# Substitutions in a minibinder against a Fido domain protein

## The starting design

The starting design is a 63-residue minibinder with three helices, modeled against a mostly helical surface of a Fido domain-containing protein from Nitrosopumilus.

Target sequence: MVDTQYLIDINKLLVERWNKLHPKETPQPLGIRRPEIDEIIPMVEEYDKSHMKLEDLIRKASYLMAIVSWVQPFLDGNKRTGIISSTKFLYDNGFDLNIEKKDEPEIRNLLYEIQDQRTSLDHSVVTKIIFYITKRIQIHESK

Starting binder sequence: MKKKKYTLKDIAIAFARLLIGPEGKALKKDPKAYKSIKKEFEEMIEELMKEAGLKFSIEELAK

A model of the two together, with the target as the first chain:
């Protein structure tokens, strides 16, 4: 499940892996901003419903991705953490999110746009993330 | 365990509901983006019609 500890654990793994693979570059810093990290899950839970249809799950996954990127609870890797955690959320709900390498710049640019609006979460950009995810989701059929 | 599902149809239903709902209404304020995303939906419907031999509208799928 995607909880606060999952976000912390996956961010650490992503940053440490990047630093290991790029030893000649300036290391990306590890770090957590509080209270920001503790705000993520409550904000995402505003999109919970008693019966969630696929479009509701897509909305929640999109806001998870956007909120992590927007709040920036980590010193580095916020966009990657948002992408991986939203993918995990969908996986836990029976869906695969397939982001091909050629499509990675589009989602990264949308998340840059989210980050550029520091005073508010830009719901018009989240709408574009929602449709980005909708085109790339598959029903997970493995056990 | 193996389940037979109309994976494309389920996604098309969600896409249609998003297009007629608040997200689609907000997207109409950007007509170029709306037109592009609606075209992508229509391409998905065309693929679904090839598989099932039927034609669907946004309103019918969103029900």
């Amino acid at each position: 499940m995607v909880d606060t500890q999952y976000l912390i654990d996956i961010n650490k793994l992503l940053v440490e892996r990047w630093n290991k693979l790029h030893p000649k570059e300036t290391p990306q810093p590890l770090g957590i901003r509080r209270p920001e990290i503790d705000e993520i899950i409550p904000m995402v839970e505003e999109y919970d419903k008693s019966h969630m249809k696929l479009e509701d799950l897509i909305r929640k996954a999109s806001y998870l991705m956007a909120i992590v990127s927007w709040v920036q609870p980590f010193l580095d890797g916020n966009k990657r953490t948002g992408i991986i955690s939203s993918t995990k959320f969908l996986y836990d709900n029976g869906f695969d999110l397939n982001i091909e390498k050629k499509d990675e710049p589009e989602i990264r640019n949308l998340l840059y746009e989210i980050q550029d609006q520091r005073t508010s979460l830009d719901h018009s950009v989240v709408t574009k993330i929602i449709f980005y995810i909708t085109k790339r989701i598959q029903i997970h059929e493995s056990k | 365990m193996k389940k037979k599902k109309y994976t494309l149809k389920d996604i098309a239903i969600a896409f249609a509901r998003l297009l007629i709902g608040p997200e689609g209404k907000a997207l109409k304020k950007d007509p170029k983006a709306y037109k592009s995303i609606k075209k992508e939906f229509e391409e998905m419907i065309e693929e679904l019609m090839k598989e099932a031999g039927l034609k669907f509208s946004i309103e019918e799928l969103a029900k």

Binder helix 1 lays I11, A14, F15, L18 and L19 across a patch that includes target L54, I130, F131, T134 and I137. Binder L27 in helix 2 and I37 in helix 3 also meet target F131. Salt bridges accompany this nonpolar packing: binder R17, E23, D30 and E40 pair with target E55, R59, K128 and K135, respectively.

All structures here are computed, so every effect on binding is a prediction rather than a measurement. Each trial modifies the best design so far, called the parent sequence, and is compared with it.

## Trial 1: L18E+L19F

As far as predicted binding goes, L18E+L19F is strongly detrimental. In helix 1, binder L18 rests against target E55, R59, I130, F131 and T134, while its neighbor L19 touches target F131. The variant cannot be placed reliably, so its contacts are unknown. Putting a carboxylate among nonpolar side chains and beside target E55 is a plausible cost, though the bulkier residue at position 19 may contribute. The parent sequence stays.

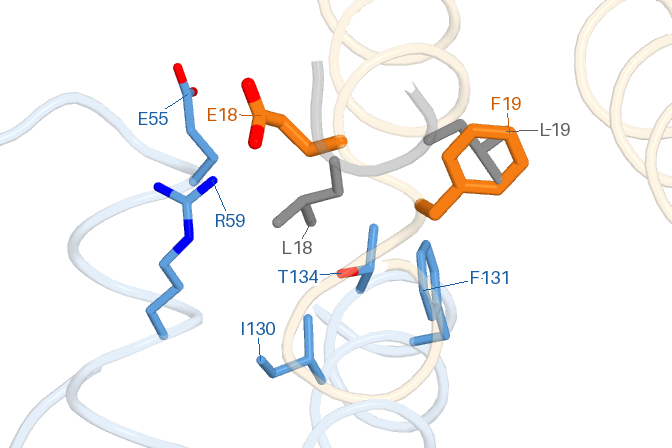
L18E+L19F is laid onto the earlier pose, with old side chains gray, new ones orange, and target E55, R59, I130, F131 and T134 blue. In every panel, a dashed line is a polar contact in that particular model; only those that persist from model to model count as bonds in the text.

## Trial 2: L19Q+L27A

Think of L19Q+L27A as a predicted downgrade to binding. Both binder leucines touch target F131, and L27 also reaches target T127. No dependable pose emerges, but a polar glutamine and a short alanine would probably cover that aromatic ring less well. Neither substitution is kept.

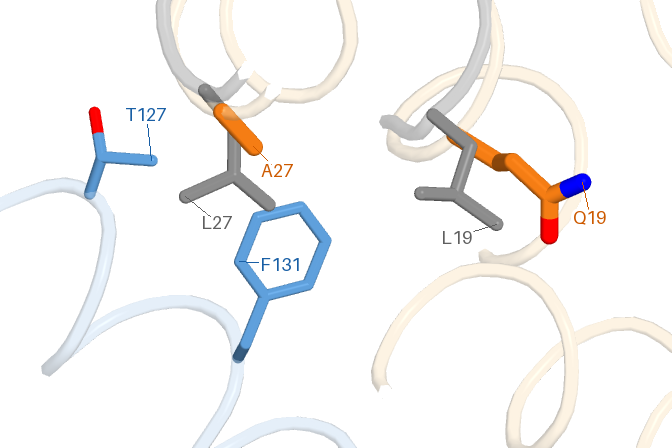
L19Q+L27A is shown with target T127 and F131.

## Trial 3: R17F+L18T+E40D

Basically, R17F+L18T+E40D pushes predicted binding sharply downward. Phenylalanine cannot replace the salt bridge from binder R17 to target E55, threonine offers less nonpolar surface than L18, and aspartate shortens the side chain that reaches target K135. Any of these could matter, and the variant's uncertain placement does not tell them apart. The parent sequence is unchanged.

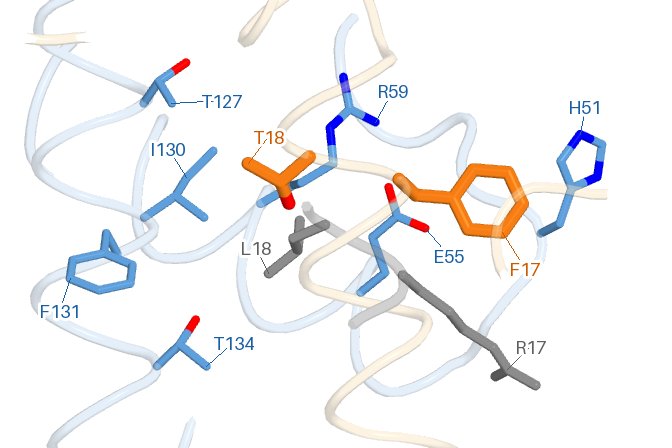
R17F and L18T are shown with target residues including E55, R59, I130 and F131.

## Trial 4: K5R+I37M

With K5R+I37M, the binder is expected to bind about as tightly as before. Binder K5, in a loop, only grazes target I139 and E141, and arginine finds no lasting partner. In helix 3, M37 keeps the contact with target F131 and adds target K135. Elsewhere, binder Y6 and I11 gain target L54, while binder F15 and L19 lose target F131. The gains and losses may cancel, and the pair is not adopted.

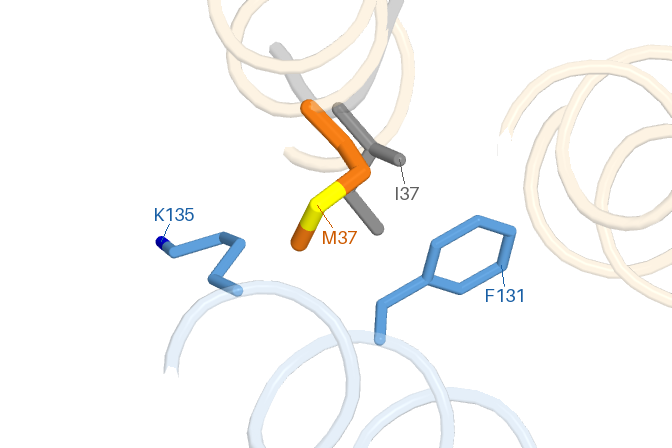
I37M is shown with target F131 and K135.

## Trial 5: D10I+A14N+F15T

For binding to the target, D10I+A14N+F15T is predicted to be very detrimental. Along the parent's helix 1, D10 touches target I139, A14 meets target L54 and E55, and F15 lies against target F131, T134 and K135. The variant has no trustworthy pose. Asparagine and threonine make this face more polar and are relatively poor helix formers, which may explain the loss. All three substitutions are dropped.

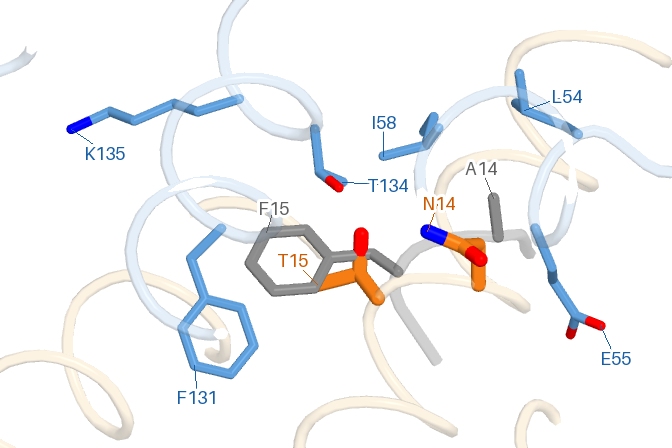
A14N and F15T are shown with target L54, E55, I58, F131, T134 and K135.

## Trial 6: F41M

Think of F41M as a large upgrade to predicted binding. Binder F41, in helix 3, has no consistent contact with the target, whereas M41 reaches target F131 and T134. The pose also shifts: binder Y6 gains target L54 and L57, binder I11 trades target I137 for L54, and binder F15 and L19 give up their packing against target F131.

The same secondary contact changes appear in trial 4 without a net benefit, which points to the methionine itself. Its flexible, unbranched chain may reach a surface that the rigid ring cannot. F41M enters the parent sequence.

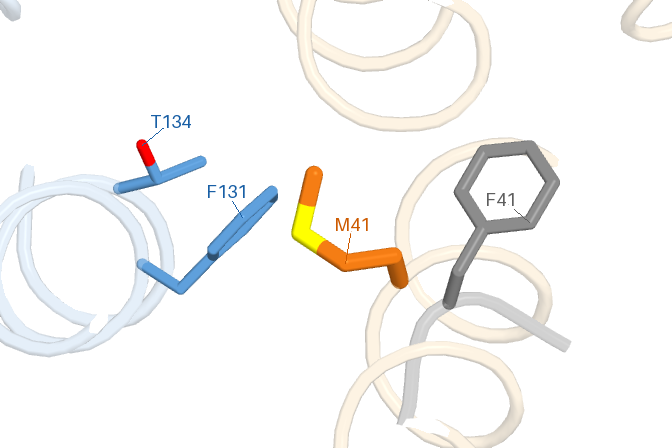
F41M is shown with target F131 and T134.

## Trial 7: L27D

In essence, L27D drives computed binding steeply downward. Binder L27 lies against target T127 and F131, and aspartate holds on to neither. Because this substitution comes alone, the loss belongs to position 27, where a short, charged side chain seems a poor partner for an aromatic surface. The parent sequence keeps leucine.

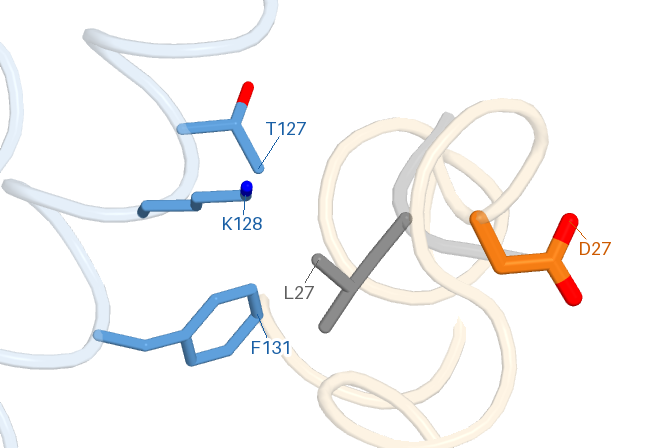
L27D is shown with target T127, K128 and F131.

## Trial 8: A14K

With A14K, the binder is expected to bind much less tightly. The methyl group of binder A14 sits against target L54 and E55. Lysine might look like a partner for that glutamate, yet the variant finds no convincing pose. One reading is that the site is too enclosed for a charged group that needs water around it. A14K is discarded.

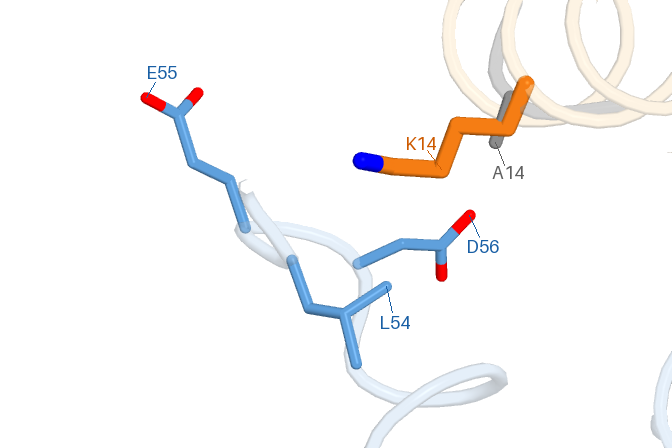
A14K is shown with target L54, E55 and D56.

## Trial 9: E23D+G24N

As far as modeled binding goes, E23D+G24N is highly detrimental. In helix 2, binder E23 forms a salt bridge with target R59 and also packs against target R59, T127 and F131. The shorter D23 keeps the bridge and makes a backbone hydrogen bond to target T127, but loses the packing. Binder G24 just brushes target F131, and N24 makes no stable contact.

A new contact between binder A26 and target S124 does not compensate. Charge alone may be insufficient at position 23, although replacing the glycine could also be costly. The parent sequence stands.

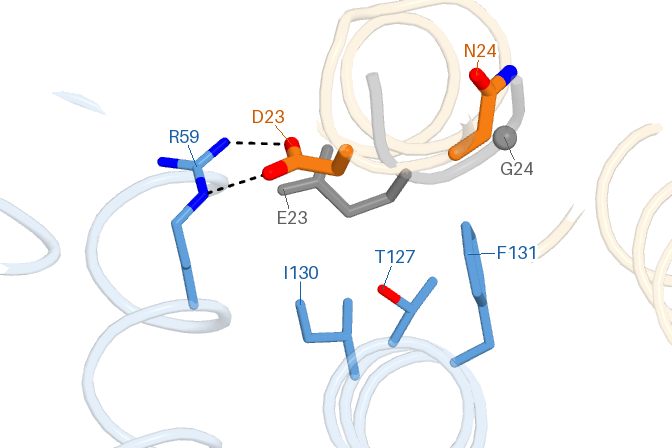
E23D+G24N is shown with target R59, T127, I130 and F131.

## Trial 10: E23D+L27F+E40Q

Consider E23D+L27F+E40Q a major downgrade to predicted binding. Binder D23 again keeps the bridge to target R59 while shedding glutamate's packing. Binder F27 touches target T127, K128 and F131, and binder Q40 stays against target K135 with a hydrogen bond in place of the salt bridge. The recurrence of E23D casts suspicion on it, but the lost charge at position 40 is another candidate. None is carried forward.

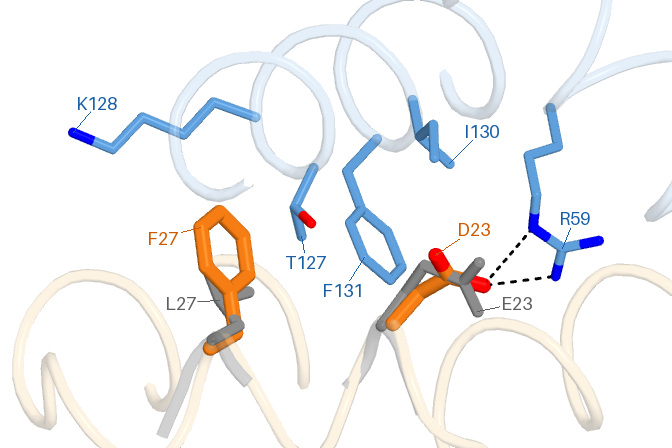
E23D and L27F are shown with target R59, T127, K128, I130 and F131.

## Trial 11: L18Y+E40R

Basically, L18Y+E40R sends expected binding far downward. In the current parent sequence, L18 fits among target E55, I58, I130 and F131, and E40 pairs with target K135. The variant's position is unresolved. Tyrosine may crowd the leucine's site, while arginine would set a positive charge beside the target's lysine. Both substitutions are left behind.

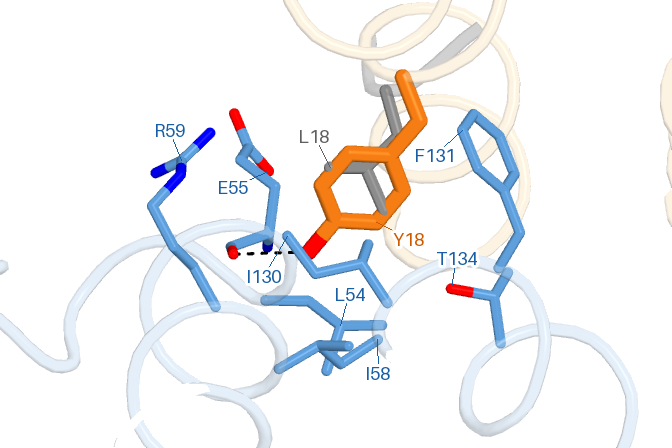
L18Y is shown with target residues including E55, I58, I130 and F131.

## Trial 12: D10E+A14I+L19P

With D10E+A14I+L19P, the binder is expected to bind far less tightly. Binder D10 and L19 now only skim target L54 and F131, respectively, while binder A14 still meets target L54 and E55. No reliable pose results. Proline is the natural suspect, since it lacks a backbone amide hydrogen and could disrupt helix 1, but this trial cannot judge the substitutions separately. The parent sequence is retained.

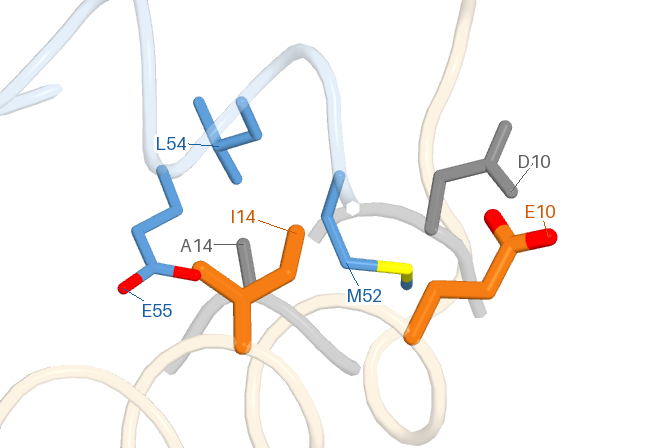
D10E and A14I are shown with target M52, L54 and E55.

## Trial 13: A14K+E23W+M44D

Where target binding is concerned, A14K+E23W+M44D is predicted to be severely detrimental. The variant does not settle into a clear pose, as with A14K alone. In addition, tryptophan cannot form binder E23's salt bridge with target R59, and aspartate replaces a helix 3 methionine that leans on target K135. Since A14K could account for the result, little can be learned about its companions. The parent sequence does not change.

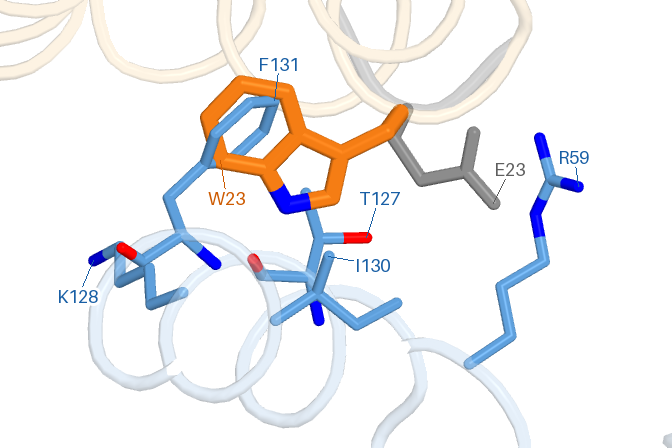
E23W is laid onto the earlier pose, with target R59, T127, K128, I130 and F131.

## Trial 14: A26L+E51R

Think of A26L+E51R as an upgrade to modeled binding. Binder A26, in helix 2, makes no persistent contact, but the longer leucine reaches target H123 and S124. Binder position 51, in helix 3, has no regular target partner as either glutamate or arginine. The added packing is the likelier explanation, though an indirect effect of the charge reversal cannot be excluded. Both substitutions join F41M in the parent sequence.

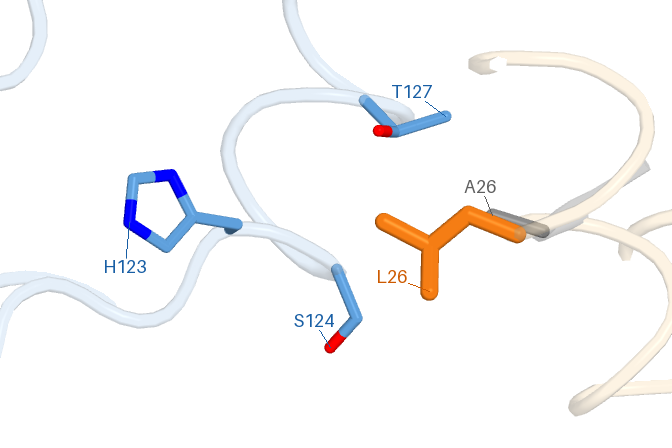
A26L is shown with target H123, S124 and T127.

## Trial 15: K5L+A14M

On balance, K5L+A14M moves predicted binding almost nowhere. Binder M14 keeps target L54 and E55 and extends to target I58, while binder L5, replacing an unengaged lysine, merely grazes target S142. Binder Y6 gains target G94 and a hydrogen bond to the backbone of target N93, and binder I11 exchanges target L54 for F95.

These contacts do not explain the lack of gain. They do suggest that position 14 has room for a long side chain, so lysine's difficulty is probably its charge. The pair is not kept.

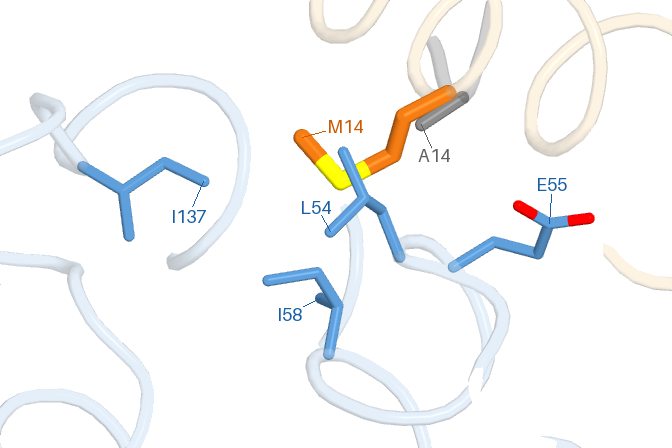
A14M is shown with target L54, E55, I58 and I137.

## Trial 16: K5E+R17F+M44V

With K5E+R17F+M44V, the binder is predicted to hold the target much less tightly. Binder F17 touches target M52 and E55, but arginine's salt bridge is gone, and the shorter V44 no longer reaches target K135. Binder position 5 stays unengaged. The pose shifts, and binder A14 loses target E55. Weaker anchoring of both helix 1 and helix 3 is a reasonable explanation. The parent sequence stays as it is.

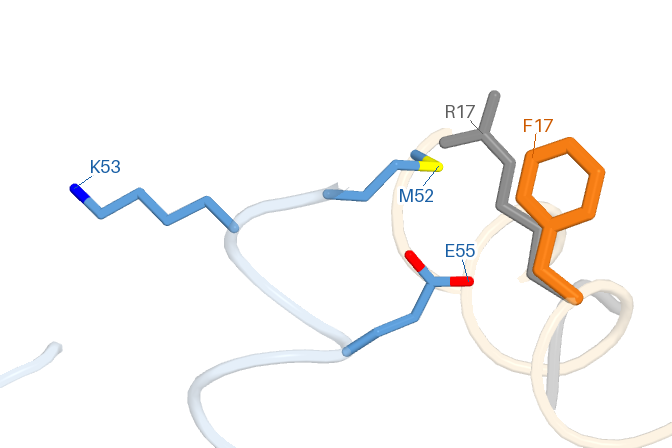
R17F is shown with target M52, K53 and E55.

## Trial 17: A14K+L27W

As far as computed binding goes, A14K+L27W is strongly detrimental. The parent's A14 meets target L54 and E55, and its L27 rests on target T127, K128 and F131. Once again, a variant with lysine at position 14 cannot be positioned with confidence. Tryptophan may be too bulky at position 27, but the lysine obscures its effect. Neither is adopted.

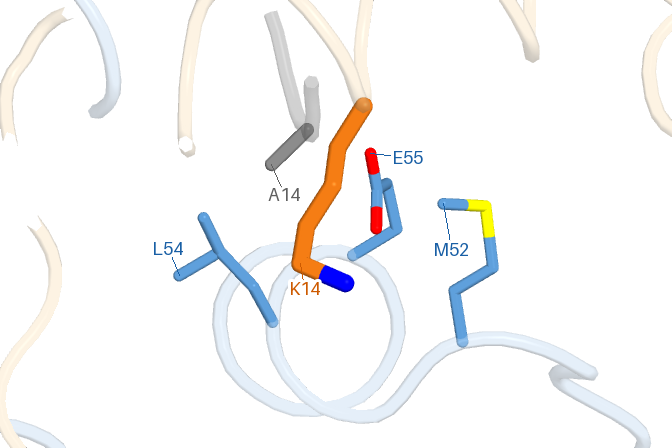
A14K is shown with target M52, L54 and E55.

## Trial 18: A14I+F15M+M44H

Regard A14I+F15M+M44H as a predicted upgrade to binding. Binder I14 retains target L54 and E55 and adds target I58 and F95. Binder M15 keeps phenylalanine's contact with target T134 but loses target I137, and binder H44 lies against target K135, as methionine does in the parent. Elsewhere, binder Y6, L8 and D10 gain target G94, I139 and L54, respectively, and binder R17 is no longer close to the like charge of target K53. Binder I11 loses target L54, and binder L18 loses target I58.

Fuller nonpolar packing at position 14 is a plausible contributor, although no substitution is isolated. The result also suggests that A14I is not the main problem in trial 12. All three substitutions are kept.

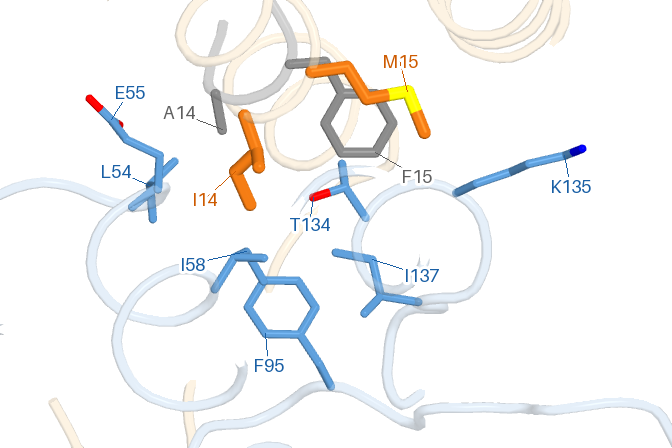
A14I and F15M are shown with target L54, E55, I58, F95, T134, K135 and I137.

## The resulting design: A14I+F15M+A26L+F41M+M44H+E51R

The best design overall combines trials 6, 14 and 18. It is predicted to bind far better than the starting design, and its interface is modeled with confidence.

Final binder sequence: MKKKKYTLKDIAIIMARLLIGPEGKLLKKDPKAYKSIKKEMEEHIEELMKRAGLKFSIEELAK

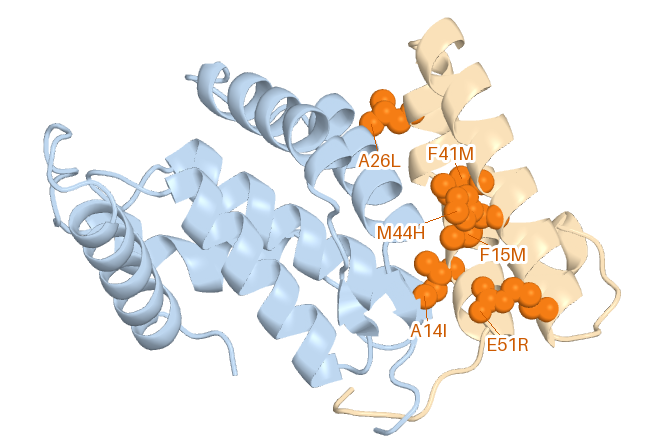
The final complex is shown with the target pale blue, the binder pale orange, and side chains that differ from the start as orange spheres.

## What this target wants from a binder

The predictions favor nonpolar side chains around target F131, supplied by binder L18, L27, I37 and M41. Single substitutions give the clearest evidence, for methionine over phenylalanine at position 41 and leucine over aspartate at 27. Beside target L54, I58 and F95, binder position 14 accommodates alanine, methionine or isoleucine, while leucine at position 26 extends the interface to target H123 and S124.

The favored designs also keep binder R17, E23, D30 and E40 paired with target E55, R59, K128 and K135, and have a side chain at position 44 long enough to reach target K135.

The predictions argue most directly against lysine at binder position 14 and aspartate at 27. With less certainty, because these substitutions come in groups, they also disfavor polar or aromatic replacements for binder L18, shortening E23, giving up the salt bridges of R17 or E40, and placing proline in helix 1.